# Mutating a minibinder against ADP-ribosylglycohydrolase

The target is an ADP-ribosylglycohydrolase from Eubacteriales.

Target sequence: MAISRQSAYRGCLLGLAVGDAMGYTVDNRSWQEIQEDYGPNGLLGYDLVNGYADVTSYTQLAAFTCNGLLFGMTRGQLSGKMAPYIKYIEMSSREWAASQRSWGRPKSCYCWLLRRPELCRRHCMDTRMLDTLSREAPSSLESPVNNYSDPAGLTAAVGVGLFYHKDRMDWREMARLGAEAVALTHGSPTAFLTGAVLTHIISLLIRHPGAPLKKVFLAAVDAMKDQFGHQYSQAFDIATLVRHAVTYASAPDIRPVEVMEQLKCENAAQALAGAVYTCLVAEDDFDRAMIVAVNHSGRSAAVGALVGAVLGLRLGEEALPEFYIECLEPAETLRELADDMDTGCPMAQGNKLFDLDWDYKYRSGGQ

Starting binder sequence: MKSAEAIRKQAKMKVHLVRKFPDKKEAMKELAKELNEVLAELKASGDPEYEEVIREIEEMLEELEKEINS

Predicted starting complex, target first:
Amino acid sequence: MAISRQSAYRGCLLGLAVGDAMGYTVDNRSWQEIQEDYGPNGLLGYDLVNGYADVTSYTQLAAFTCNGLLFGMTRGQLSGKMAPYIKYIEMSSREWAASQRSWGRPKSCYCWLLRRPELCRRHCMDTRMLDTLSREAPSSLESPVNNYSDPAGLTAAVGVGLFYHKDRMDWREMARLGAEAVALTHGSPTAFLTGAVLTHIISLLIRHPGAPLKKVFLAAVDAMKDQFGHQYSQAFDIATLVRHAVTYASAPDIRPVEVMEQLKCENAAQALAGAVYTCLVAEDDFDRAMIVAVNHSGRSAAVGALVGAVLGLRLGEEALPEFYIECLEPAETLRELADDMDTGCPMAQGNKLFDLDWDYKYRSGGQ
Amino acid sequence: MKSAEAIRKQAKMKVHLVRKFPDKKEAMKELAKELNEVLAELKASGDPEYEEVIREIEEMLEELEKEINS
């Protein structure tokens, strides 16, 4: 049964937010500590402290990456001139980083999401990523400024994956842009090559919604290895981890938490491997996928966000249980953003269309 | 203590999700224990705000016990 592209786009961003919010409550805790706090079976759904499920930088960074890409697209379509897309992702990431600091938003404001407090509340406690984005000279794929390999920047690659389908950019350009987006904050090839894989997975699922997940995952890692393996030995290590995850998903009678503990889910590649395993063992059950994704000693918010994005995209918005969505403060804003990503800029030099709402968001930055 | 609405949503979530475990009867027993502790706290508060959610959780527990024993 085919789902609409709108449902898939909404499912991706909403699912990412669900996994982020659920995983956040147990992030940076050992499996033993999770069991002590929530019982022997771990966390079951959100822990609703304030009546809302709080999203974190995983959701925010994905959303701001989308905002930057649509801003760049709009500029290119209206003027015929634009910088490379990575410059617009850099712009939006810097504006997001400014929102995470107490001195307020930047003087120049291009992202309309800065007017949506539900997506720019201060949630990024790791100042390393914010410091990297505050540099005058940005970190890049060609000139990384650190060696961070953790998954905190990975969800920017989801935004890139949602942006590209067959008619805009070939897969090599798209995968490279996914790597470039992650390299803005994380200079280890372990992190930015995982970003290339994640972008490719998202793009493949959009273009081939019926494709078996196993084939999608393996195709994406093989493509990354072919594209980057000559330059970066980490490409082989990432591919090996993903293949281990695929193998574990076929093993009967091993408990999911034992697999997630063996995969560790601490660095970006390990988090992706955990997400691959989870998607394969729970591919048609979003509820079970969330339970598997977050209940382990690793980066539960990262794995939750990645699984939520992939399965949300695959299953569509209607497959996400209402009780997850009704607790998400930014749900309406994420739907709006997902719809914009699906439709793209309606205006161009060569047409007479004017869209007031689009112009307000993606020309004026909501000013 | 959380609002009645937050407690209601969280209890409903947990009751739905506990059935996703392979050893779901054992998970249901643990959840029943947890919900009885929540009930004890809500009843001890004496706050009329919680009267309806207390009843709802009691109904959830009855349903869980049926499934545990089936």

Every structure here is computed, and every effect comes from comparing predictions rather than measurements.

## Step 1: K2I

Problem: Should I expect K2I to leave binding intact, or change it?

Solution: Change it, for the worse, the prediction says. Binder K2, in the opening loop, forms a salt bridge with target D47. Uncharged isoleucine finds no lasting contact, so the missing charge pair probably explains the decline. The starting design remains the parent sequence.

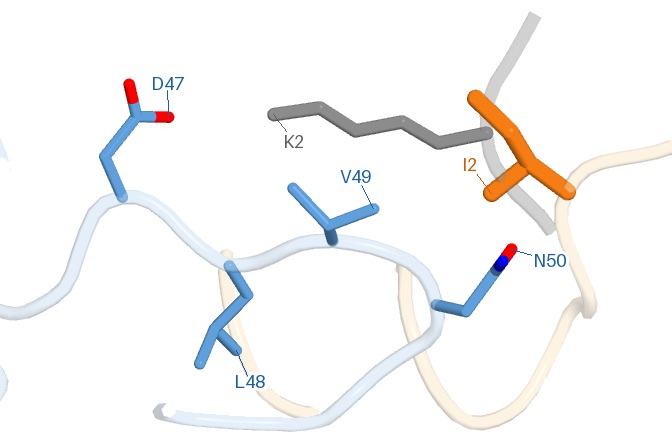
K2I near target D47, L48, V49 and N50, with the old side chain gray, the new one orange and target residues blue. The close-ups each come from a single predicted structure, whose polar contacts are dashed; only those that persist from model to model count as bonds in the text.

## Step 2: E30Y

Problem: Does E30Y help or hurt predicted binding?

Solution: It helps greatly. In the binder's second helix, E30 rests against target P40, while tyrosine covers both G39 and P40. A flat aromatic ring suits a glycine and proline surface, which may explain the gain, even though binder L17 loses touch with target F323. This variant becomes the parent sequence.

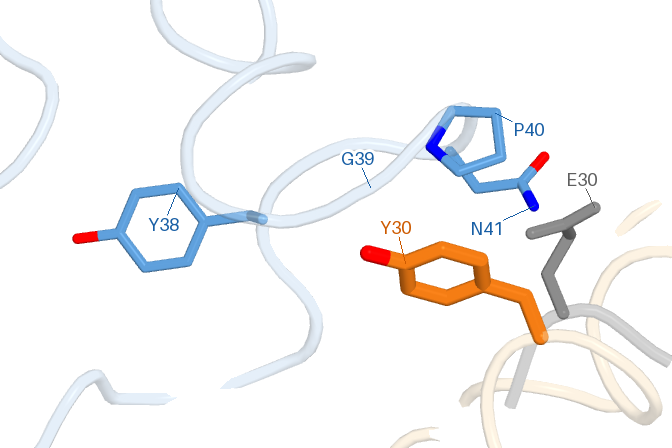
E30Y beside target Y38, G39, P40 and N41.

## Step 3: A6P+A27T

Problem: What is the expected affinity change for A6P+A27T?

Solution: A large decrease. In the binder's first helix, A6 grazes target L48 and G51, and proline settles against G51. In its second helix, A27 only brushes target N41, whereas threonine hydrogen-bonds to N41 and meets L44. However, binder K2 and L17 lose target D47 and I291, respectively. Proline may distort the helix, but neither mutation is tested alone. Both are dropped.

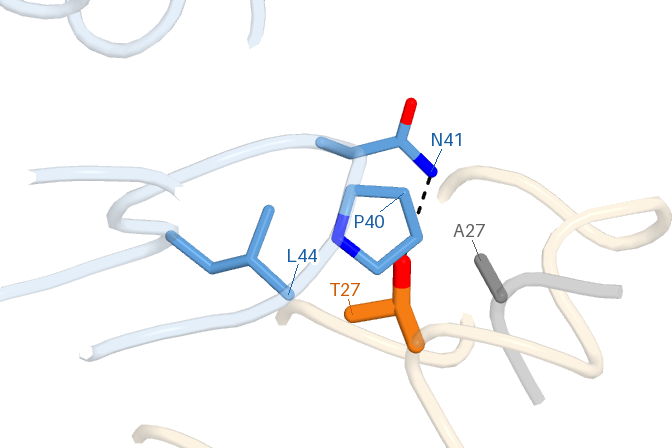
A27T beside target P40, N41 and L44.

## Step 4: D23N

Problem: Does D23N represent an improvement in predicted binding?

Solution: No, a regression. Binder D23 lies in a loop without a stable target partner, and asparagine merely skims target N41. The contacts do not explain why removing this charge hurts. D23 stays.

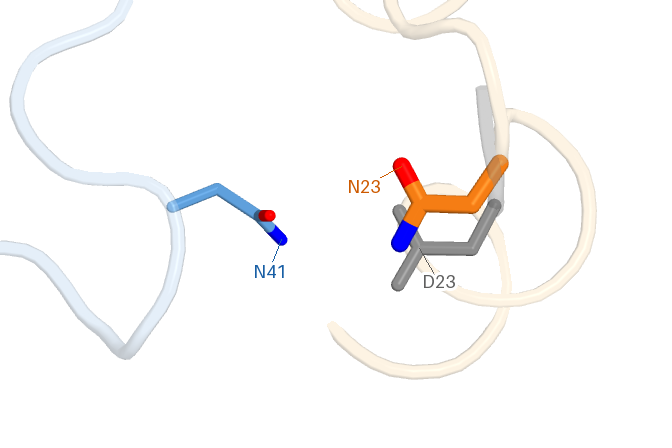
D23N near target N41.

## Step 5: K66R

Problem: Is K66R predicted to bind more strongly or more weakly than the parent sequence?

Solution: Neither; they are about on par. The swap preserves a positive charge in the binder's third helix, where neither side chain engages the target. It is not carried forward.

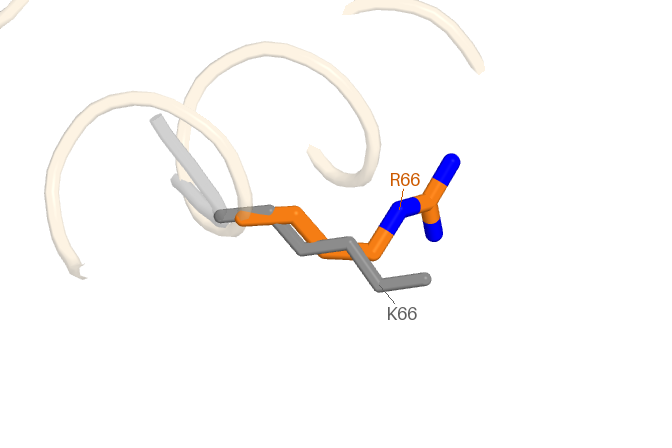
K66R, with no target residue close enough to show.

## Step 6: E5D+M13F

Problem: What is the computed effect of E5D+M13F on binding?

Solution: Negative, and strongly so. Both mutations sit in the binder's first helix, where position 5 has no regular target contact either way. Binder M13 nestles against target G45, Y46 and F323; phenylalanine keeps these and adds Y324. A rigid ring may fit less comfortably than flexible methionine, although E5D could contribute. Neither is kept.

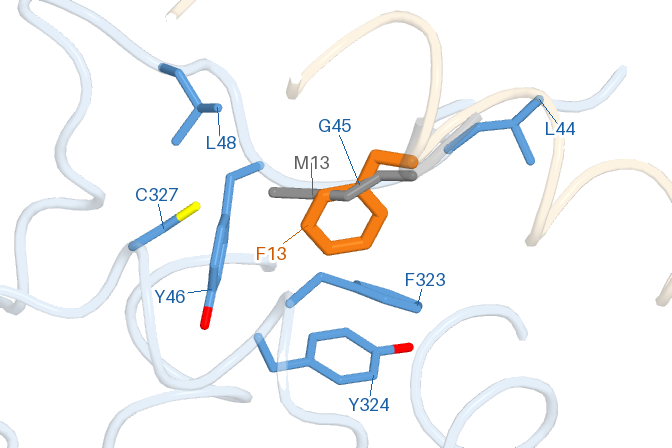
M13F among target G45, Y46, F323 and Y324.

## Step 7: A32I

Problem: Should I expect A32I to preserve binding, or alter it?

Solution: Alter it, with a predicted change for the better. Neither residue at this position in the binder's second helix holds a target contact. Elsewhere, binder Q10 gains packing against target D47 and a hydrogen bond to the backbone of target L48. The benefit therefore looks indirect, perhaps because the larger hydrophobic side chain adjusts how the helices sit together. A32I joins E30Y in the parent sequence.

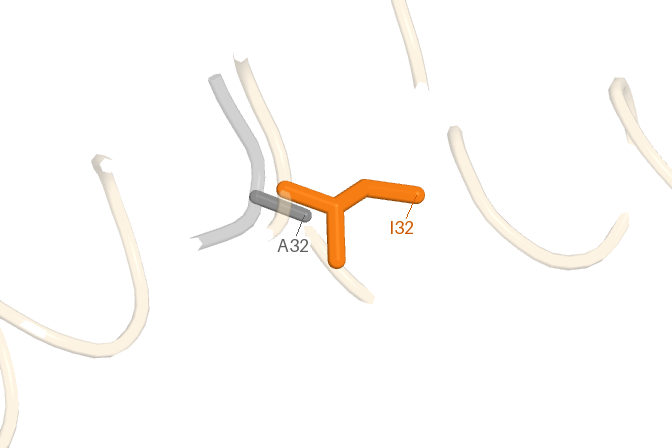
A32I, with no target residue near enough to draw.

## Step 8: M13R

Problem: Is M13R expected to help or hurt?

Solution: It hurts badly. Binder M13 lies against target G45, Y46 and F323, but the arginine variant cannot be placed reliably on the target. A long, charged side chain is plausibly a poor match for this largely nonpolar patch. M13 stays.

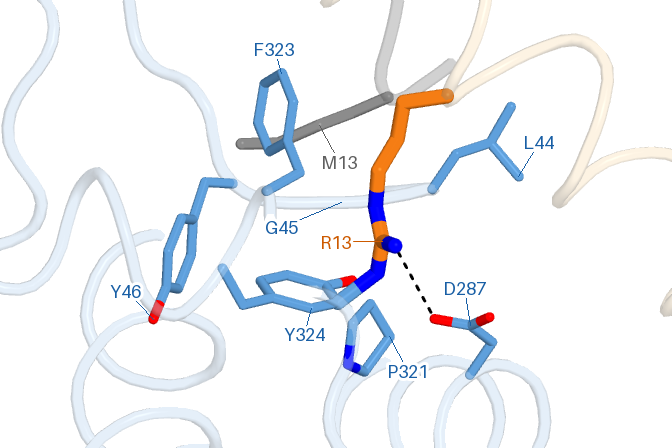
M13R with target G45, Y46, D287, F323 and Y324.

## Step 9: A6Q

Problem: What affinity change is expected for A6Q?

Solution: A steep decrease. Binder A6 now sits against target L48. Glutamine hydrogen-bonds to that residue's backbone and reaches target G51, while binder L17 regains target F323. But binder K2 loses its salt bridge, and K9 and Q10 lose packing against target L48 and D47, respectively. The longer side chain seems to unsettle its neighbours, and the mutation is discarded.

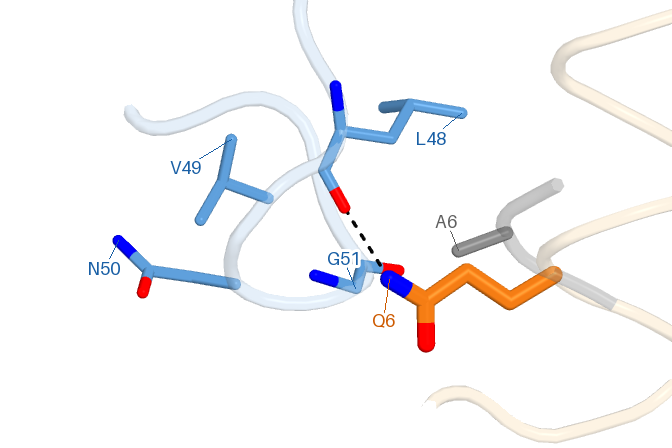
A6Q beside target L48, V49, N50 and G51.

## Step 10: F21A

Problem: Does F21A improve modelled binding?

Solution: No; it comes out neither better nor worse. Binder F21, in a loop, touches target N41, L44 and I291, and alanine retains N41 and L44. Other contacts shift: binder A6, K9 and L17 gain target N50, G51 and F323, respectively, while binder K2 and Q10 lose target D47 and L17 loses target I291. These changes may cancel out. The parent sequence keeps F21.

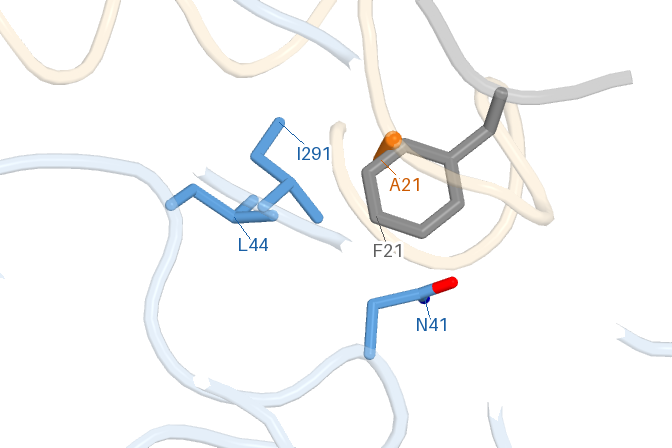
F21A beside target N41, L44 and I291.

## Step 11: Q10D+L17M

Problem: Is Q10D+L17M a stronger or weaker binder than the parent sequence?

Solution: Much weaker, by prediction. In the first helix, binder Q10 hydrogen-bonds to the backbone of target Y46 and L48 and leans on D47 and L48. The shorter aspartate hardly reaches Y46. Methionine keeps binder L17's contacts with target L44, D287 and I291, adding F323 and Y324. Binder K2 and K9 also lose target D47 and L48. A looser hold on that target loop is a likely cause, but the mutations' effects cannot be separated. Both are dropped.

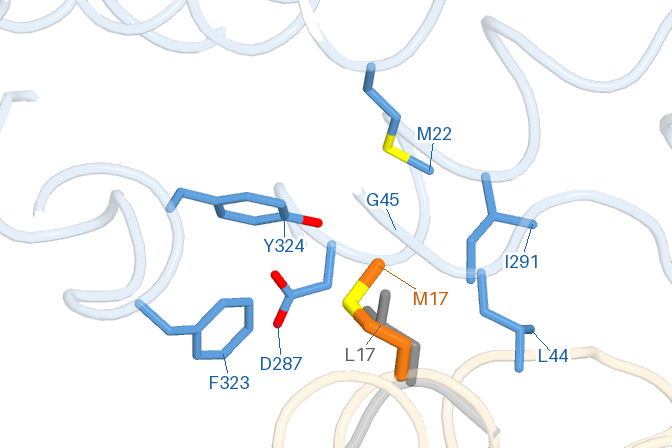
L17M among target L44, D287, I291, F323 and Y324.

## Step 12: Q10E+Y30E

Problem: What is the predicted effect of Q10E+Y30E on binding?

Solution: Positive. Binder E10 retains the packing and backbone hydrogen bond with target L48, but loses the bond to target Y46 and sits near the like charge of target D47. Y30E restores the original glutamate, which touches target P40 without G39. Meanwhile, the backbone of binder A27 gains a hydrogen bond to target N41. That bond may help, but the contacts do not fully explain the gain, and neither mutation can take sole credit. Both enter the parent sequence.

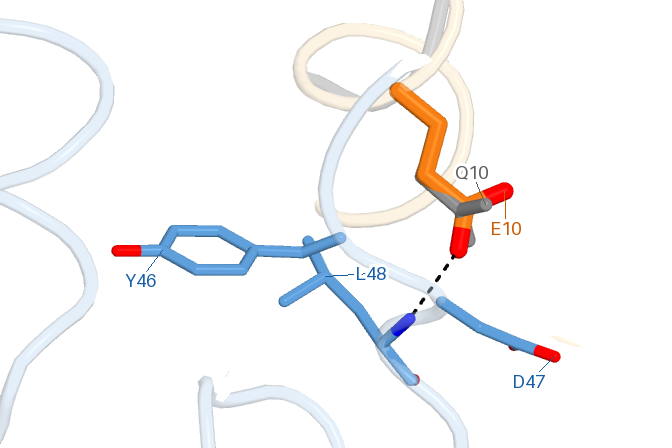
Q10E beside target Y46, D47 and L48.

## Step 13: M13Y

Problem: Should I expect M13Y to leave binding as it is, or change it?

Solution: Change it, with a far worse predicted result. Binder M13 fits against target G45, Y46 and F323, whereas the tyrosine variant yields no trustworthy bound arrangement. Its bulky ring may be hard to accommodate, as phenylalanine's may have been. The parent sequence stands.

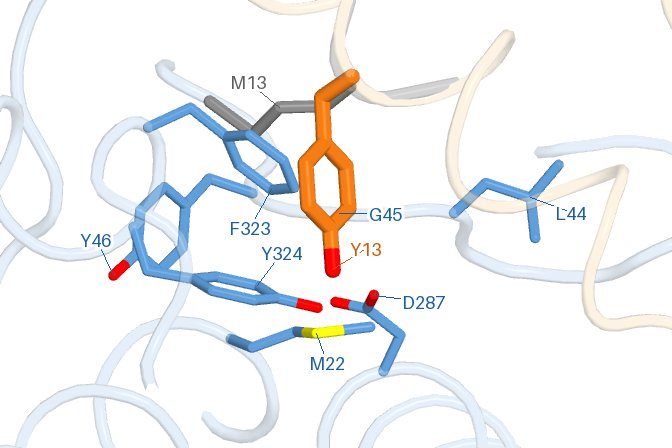
M13Y laid onto the parent sequence's pose, near target G45, Y46, F323 and Y324.

## Step 14: E10L+L17D

Problem: Does E10L+L17D help or hurt computed binding?

Solution: It hurts severely. In the parent sequence, binder E10 holds target L48, and binder L17 meets target L44, D287 and I291. The variant's placement is too uncertain to assign contacts. Leucine cannot make a side-chain hydrogen bond, and aspartate would bring negative charge to a hydrophobic patch beside target D287. Either could be responsible, and neither is kept.

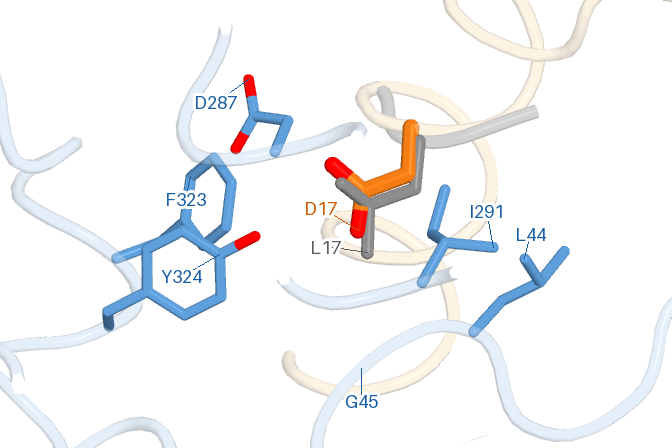
L17D laid onto the parent sequence's pose, near target L44, D287, I291 and F323.

## The final design and what the target wants

The best design comes from step 12. It differs from the start by Q10E+A32I and is predicted to bind far better, with a confidently modelled interface.

Final sequence: MKSAEAIRKEAKMKVHLVRKFPDKKEAMKELIKELNEVLAELKASGDPEYEEVIREIEEMLEELEKEINS

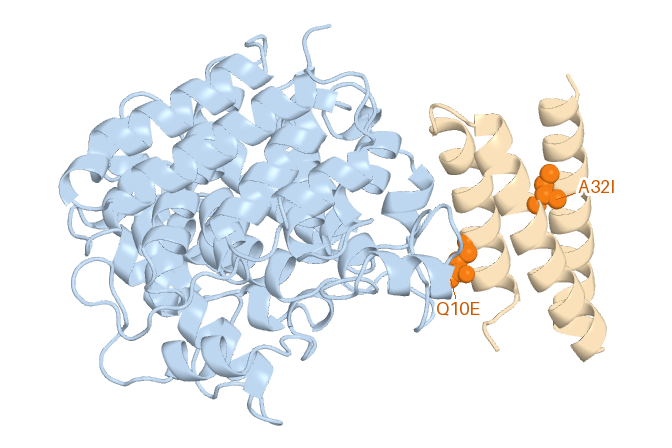
The final complex, with the target pale blue, the binder pale orange and the Q10E+A32I side chains as orange spheres.

The predictions favor an interface carried by the binder's first helix. At its centre are flexible, nonpolar M13 against target G45, Y46 and F323, and hydrophobic L17 against target L44 and I291. Binder H16 hydrogen-bonds to target D287, while positive K20 pairs with target D285 and D287.

Along the target's D47 and L48 loop, they favor lysine at binder position 2, a small alanine at 6, and a polar side chain at 10 long enough to reach the target backbone. In the second helix, isoleucine at 32 helps without touching the target. Position 30 depends on context: tyrosine helps initially, yet glutamate does better when restored alongside Q10E. The ring at binder position 21 appears dispensable.

The predictions argue against arginine or tyrosine at binder position 13, glutamine at 6, isoleucine at 2 and asparagine at 23. Proline at 6, phenylalanine at 13 and aspartate at 10 or 17 also look risky, though each appears only alongside another mutation.